# Design review of a helical minibinder for Acinetobacter ninH

The site on protein ninH from Acinetobacter posed a problem of mixed chemistry. Its helices exposed aromatic and aliphatic side chains beside charged residues and loop backbone, so a binder had to cover nonpolar surface without stranding polar groups. Every structure and binding effect described here was computed, and none was measured.

Target sequence: MTIAQPPENETSSLPVEFFNNNHGKAYQVALDKFEKPLLNAVLIQTRGNQTEAAEVLGINRGTLRKKLQHHKILK

Starting binder, 82 residues: MSKRKKSRREKIREIIETTFGRYIEFFEELKENVSYFTREEVIEIAQKIEQLIENGSPEIARRAKRLYKRFIRRWREAKKKS

A model of the two together, with the target as the first chain:
């Protein structure tokens, strides 16, 4: 019997079980799953230039730095 | 067909457009389950959509405005049923 799980590499279709299991925090959990690979991809595409990465993401550099620390990409 | 290599600025603009599009698609999917979000989470989502409107291309801004209206409407409908 295979346990159903959300897709590992995308959040394009989240099952109802995900939302039931994360009631009250579903947005933050979904956002974390979406943003971590996005941040990594943007950093690769901008060759680690955080000024350009912040521009691409539509946020300021301080916000980007906080997100990178939250996702353990930057200490 | 064009054989010209894309400039760095052209590539950055494409990355911006793609990245903002991915955010819009993400929020579109969340809209299908809007009843699971708290009022504070809906406010945070709305603020993120407003950032896409402000900083996006004209086409992105138009898509994000439509998403905003539909998202808030779905939230209000879900609250009336509970």
């Amino acid at each position: 019997m295979t346990i159903a799980q959300p897709p590992e590499n995308e959040t394009s279709s989240l099952p109802v079980e995900f939302f039931n299991n994360n009631h009250g925090k579903a947005y933050q959990v979904a956002l974390d799953k979406f943003e971590k690979p996005l941040l990594n991809a943007v950093l690769i595409q901008t060759r680690g230039n955080q000024t350009e990465a912040a521009e691409v993401l539509g946020i300021n550099r301080g916000t980007l730095r906080k997100k990178l620390q939250h996702h353990k990409i930057l200490k | 067909m064009s054989k010209r290599k894309k400039s760095r600025r052209e590539k950055i603009r494409e990355i911006i457009e793609t990245t903002f599009g991915r955010y819009i698609e993400f929020f579109e999917e969340l809209k299908e389950n809007v009843s699971y979000f708290t009022r504070e989470e809906v406010i945070e989502i709305a603020q993120k959509i407003e950032q896409l409107i402000e900083n996006g291309s004209p086409e992105i801004a138009r898509r994000a405005k439509r998403l905003y209206k539909r998202f808030i409407r779905r939230w209000r409908e879900a609250k009336k049923k509970s």

Each variant was built on, and compared with, the best design up to that point, called the incumbent.

1. Ile15Val, Ile16Val, Phe26Trp and Glu29Asn, all in the binder's first helix, together made predicted binding much weaker. The isoleucines had rested on target Val56, with Ile15 also reaching Gln45. Binder Phe26 had lain against target Ala30, Leu31 and Phe34, while Glu29 had hydrogen-bonded to the backbone of Ser12 and Ser13. The variant had no reliable modelled placement, and no single mutation could be blamed.

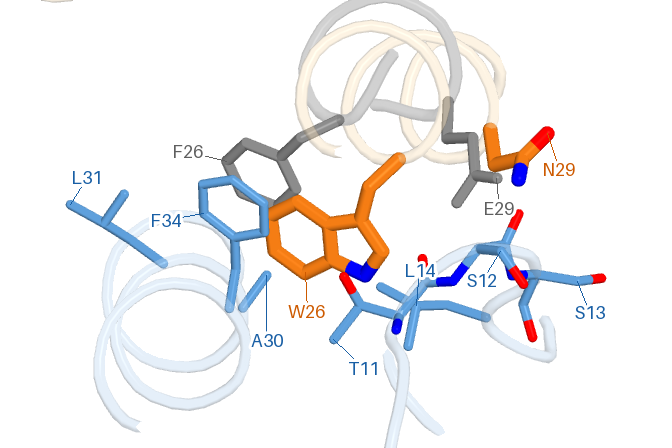
Phe26Trp and Glu29Asn are overlaid on the earlier pose near target Ser12, Ser13, Leu31 and Phe34, with old side chains gray, new ones orange and target residues blue. Dashes in these pictures mark polar contacts in a single prediction; the discussion ignores those that don't recur across predictions.

2. Glu41Asp, in the binder's second helix, was predicted to bind far worse. The glutamate had leaned on target Tyr27, and with aspartate no dependable complex emerged. Because the charge was unchanged, the shorter reach was the likely cause.

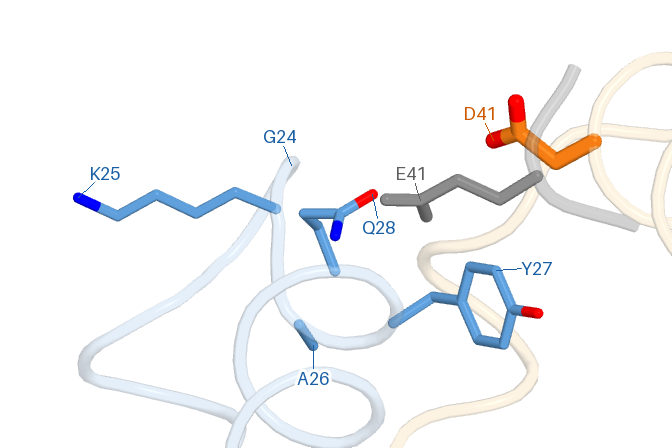
Glu41Asp is superimposed on the earlier pose beside target Lys25, Ala26 and Tyr27.

3. Phe37Lys, in the loop between those two helices, was predicted to be severely damaging. The phenyl ring had contacted target Phe19, Ala26 and Tyr27, and the lysine variant could not be placed with confidence. A flexible, charged chain was probably poor cover for that nonpolar cluster.

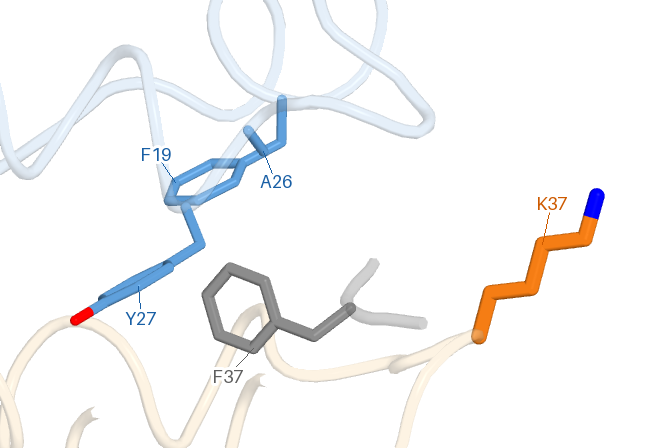
Phe37Lys is shown on the earlier pose with target Phe19, Ala26 and Tyr27.

4. With Ile45Leu in the second helix, predicted binding was far weaker. Isoleucine had packed against target Tyr27, whereas the leucine variant's position on the target was uncertain. The two residues are isomers, so the placement of the branch may have mattered more than hydrophobicity.

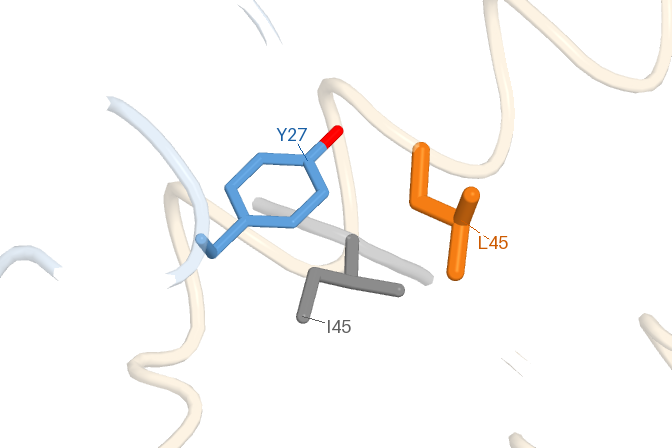
Ile45Leu is shown next to target Tyr27.

5. Glu41Leu was expected to hurt badly. It replaced the second-helix glutamate beside target Tyr27 with a hydrocarbon and left no convincing binding mode. Taken with the aspartate result, this suggested that the position needed both length and a polar tip.

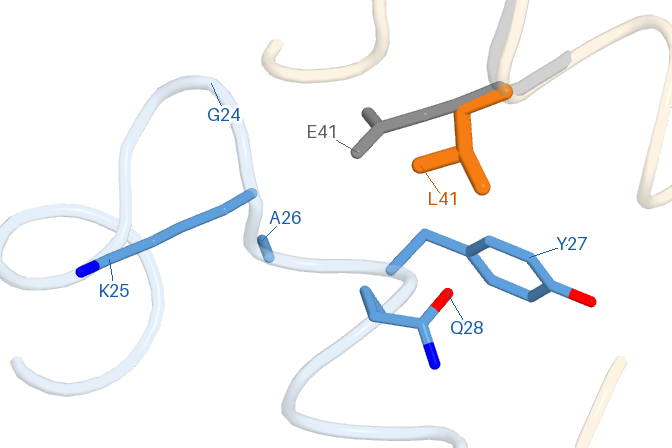
Glu41Leu is overlaid on the earlier pose near target Lys25, Ala26 and Tyr27.

6. The first-helix mutation Leu30Val was predicted to bind much more weakly. Leucine had spanned target Phe19 and Tyr27, and no trustworthy arrangement was found with valine. Being shorter and less favorable in a helix, valine may have fitted this spot poorly.

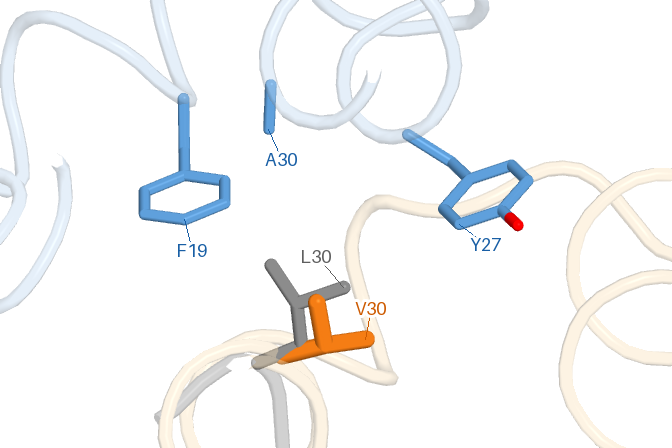
Leu30Val is placed on the earlier pose beside target Phe19, Tyr27 and Ala30.

7. Ile16Val, this time alone, was predicted to bind better and became the incumbent. The smaller first-helix residue still touched target Val56. Elsewhere, binder Tyr36 gained contact with the target's Val16, and binder Glu41 formed hydrogen bonds to the backbone of target Lys25 and Ala26. Removing a methyl group may have let the binder settle differently, although the local contact did not explain the gain.

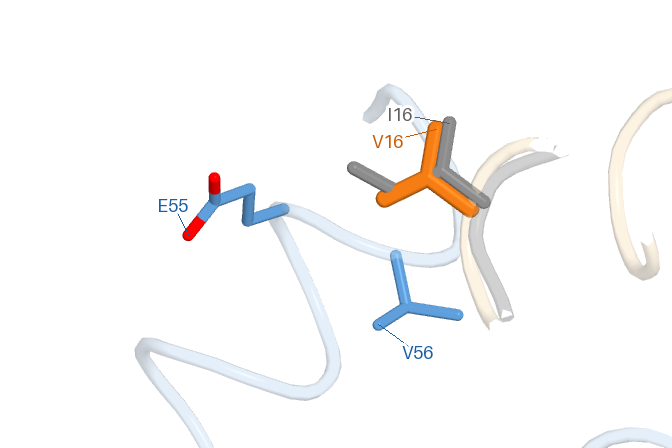
Ile16Val is shown with target Glu55 and Val56.

8. Phe27Leu, in the first helix, made predicted binding much weaker. The binder's phenylalanine had met the target's Tyr27, and the leucine variant lacked a credible pose. Leucine kept the nonpolar character but presumably could not replace a broad aromatic face.

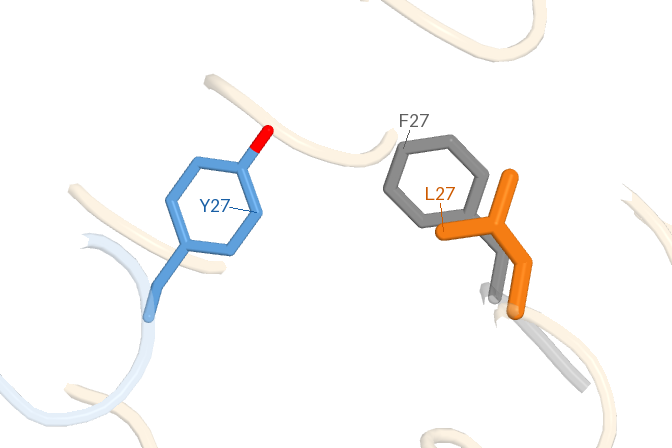
Phe27Leu is superimposed on the earlier pose against target Tyr27.

9. Tyr23Leu was predicted to be highly damaging. This first-helix tyrosine had packed against target Phe34 and Leu38 while hydrogen-bonding to Glu35, matching both kinds of chemistry there. Leucine offered neither ring nor hydroxyl, which may explain why the modelled complex became unreliable.

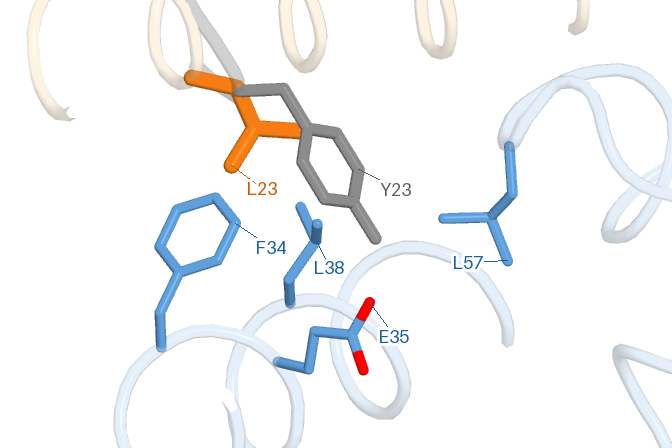
Tyr23Leu is overlaid on the earlier pose near target Phe34, Glu35 and Leu38.

10. Lys48Leu, in the second helix, was predicted to bind far worse. The lysine had only grazed target Tyr27, and in the starting design it had sat near the like-charged target Lys67. Even so, leucine left the binder without a well-defined placement, a result these contacts did not explain.

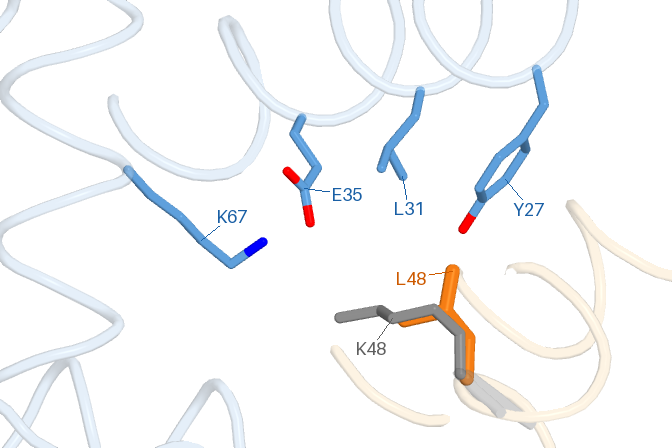
Lys48Leu is shown on the earlier pose with target Tyr27, Leu31, Glu35 and Lys67.

11. Arg8Tyr, Ile15Ala, Arg22Ile and Glu29Lys, combined in the first helix, gave weaker predicted binding. Binder position 8 exchanged a salt bridge with target Glu52 for a hydrogen bond and packing, and shed its like-charge pairing with Arg47. Binder Ala15 kept target Val56 but lost Gln45, while Ile22 added Leu38 to the existing Phe34 contact. Binder position 29 went from resting on target Ser12 to brushing Ser13. The losses apparently outweighed the gains, but their shares could not be separated.

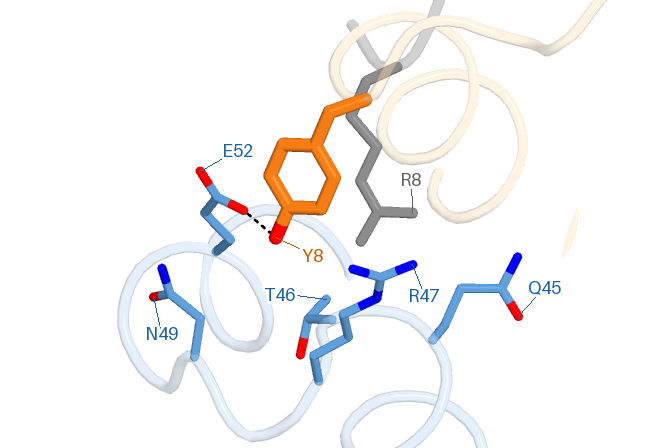
Arg8Tyr is shown among target Gln45, Arg47 and Glu52.

12. Together, Ile15His, Phe26Val, Glu29Ser and Phe37Trp were expected to hurt greatly. In the first helix they altered contacts with target Gln45 and Val56, the patch of Tyr27, Ala30, Leu31 and Phe34, and Ser12, respectively. The loop mutation enlarged the ring facing target Phe19, Ala26 and Tyr27. No secure pose remained, and lost packing at binder position 26 or crowding at 37 were only possible causes.

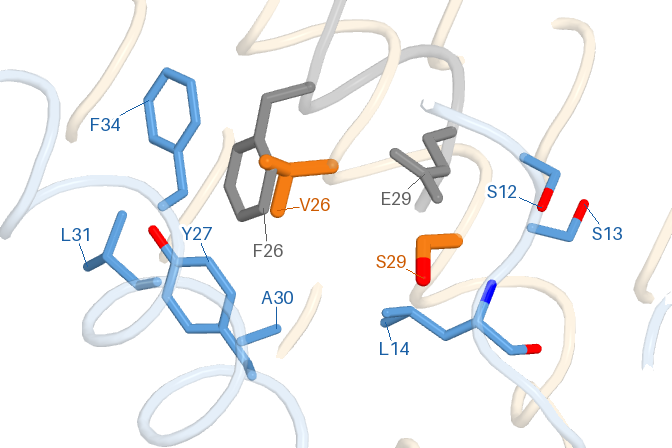
Phe26Val and Glu29Ser are overlaid on the earlier pose near target Ser12, Tyr27, Leu31 and Phe34.

13. Asn33Ser, late in the first helix, was predicted to bind more tightly and was carried forward with Val16. Both asparagine and serine touched target Phe19. A smaller polar group may have been easier to accommodate beside that ring, but no new contact accounted for the improvement.

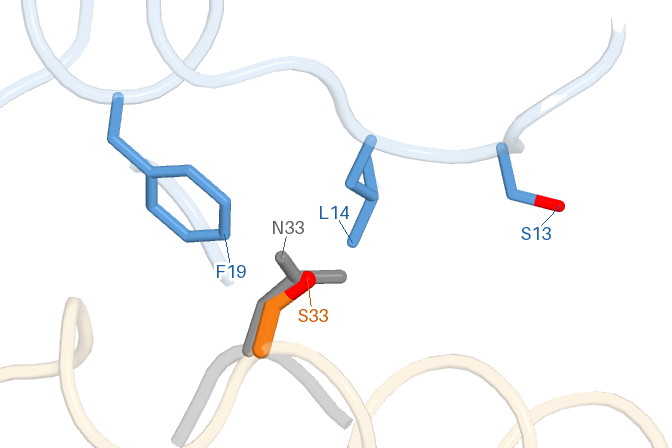
Asn33Ser is shown beside target Ser13, Leu14 and Phe19.

14. With Arg8Tyr, Arg9Lys, Phe37Glu and Glu44Gln, predicted binding was much weaker. In the binder's first helix, Arg8 had formed the salt bridge to target Glu52, while Arg9 had no lasting contact. Loop residue Phe37 had covered target Phe19, Ala26 and Tyr27, and second-helix Glu44 had also touched Tyr27. The variant could not be positioned reliably. Charge at binder position 37 was a plausible culprit, given the lysine result, though it was not isolated here.

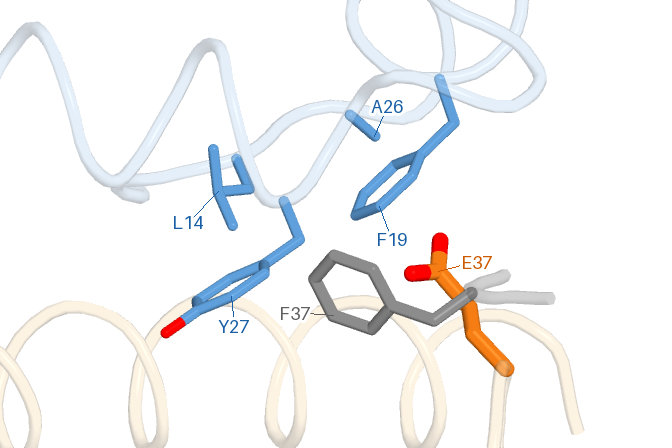
Phe37Glu is placed on the earlier pose with target Phe19, Ala26 and Tyr27.

15. Tyr23Phe was predicted to bind far more weakly. It retained the first-helix ring that had packed against target Phe34, Glu35 and Leu38, removing only the hydroxyl that bonded to Glu35. The modelled pose became doubtful, as it had with leucine, which pointed to that hydrogen bond as important.

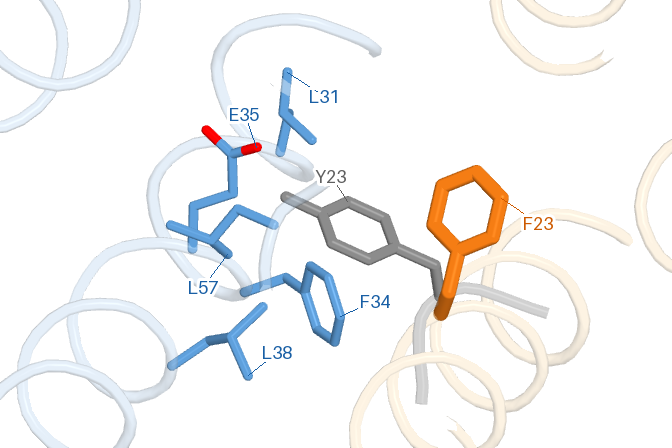
Tyr23Phe is superimposed on the earlier pose beside target Phe34, Glu35 and Leu38.

16. Leu30Tyr, in the first helix, was predicted to be very damaging. Leucine had rested on target Tyr27, and the bulkier residue yielded no convincing complex. Since valine had also fared badly, the space seemed to suit leucine's size and shape.

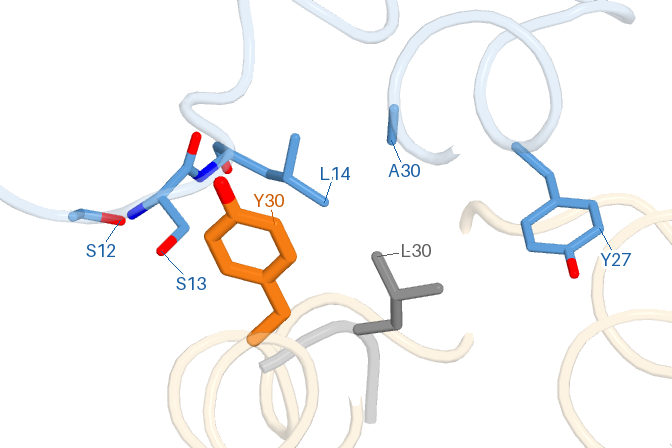
Leu30Tyr is overlaid on the earlier pose near target Leu14, Tyr27 and Ala30.

17. Ile15Leu, Val16Arg, Arg22Ala and Arg74Gly together gave stronger predicted binding, and all were kept. In the first helix, Leu15 retained target Gln45 and Val56 and added Ile3. Binder Arg16 still lay on target Val56 and also hydrogen-bonded to the backbone of Glu55, as its long stem and polar tip allowed. Binder Ala22 maintained contact with target Phe34, and binder Ile12 newly touched Glu55. Position 74, in the third helix, made no persistent contact before or after. The added interactions may have helped, but no mutation could be credited individually.

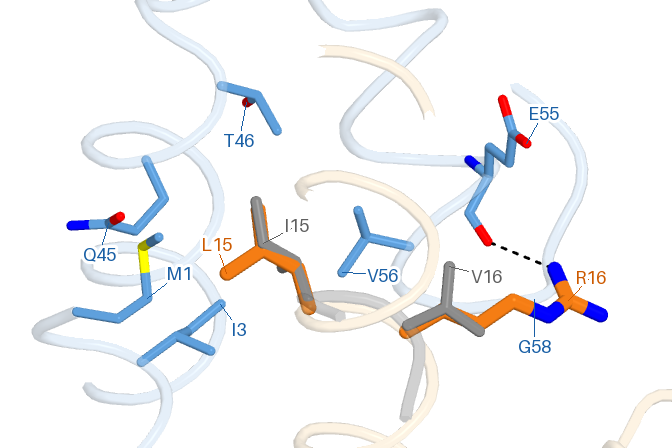
Ile15Leu and Val16Arg are shown with target Ile3, Gln45, Glu55 and Val56.

Variant 17 was the best design overall. It carried Ile15Leu, Ile16Arg, Arg22Ala, Asn33Ser and Arg74Gly relative to the start, was predicted to bind far better, and had a confidently modelled interface.

Final sequence: MSKRKKSRREKIRELRETTFGAYIEFFEELKESVSYFTREEVIEIAQKIEQLIENGSPEIARRAKRLYKRFIRGWREAKKKS

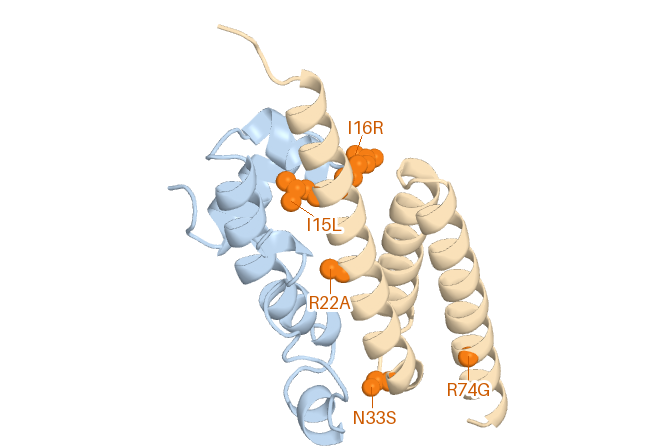
The whole final complex is shown with the target pale blue, the binder pale orange and side chains that differ from the start as orange spheres.

The predictions favored close enclosure of target Tyr27 by binder Phe27, Leu30, Phe37 and Ile45, with Phe37 also covering target Phe19. Beside them, they favored glutamate at binder position 41, whose reach allowed hydrogen bonds to the target backbone from Lys25 to Tyr27. Binder position 23 called for tyrosine, with its ring on target Phe34 and Leu38 and its hydroxyl on Glu35. Binder Phe26 and the salt bridge from Arg8 to target Glu52 also persisted, although these were changed only in combinations.

The computed gains involved binder positions near target Val56 and Phe19. Serine was preferred to asparagine at 33 and valine to isoleucine at 16, while Leu15 and Arg16 were supported only as part of a group. The predictions argued against charge at binder position 37, loss of the Tyr23 hydroxyl, leucine in place of Lys48, and even conservative swaps among the residues packed around target Tyr27.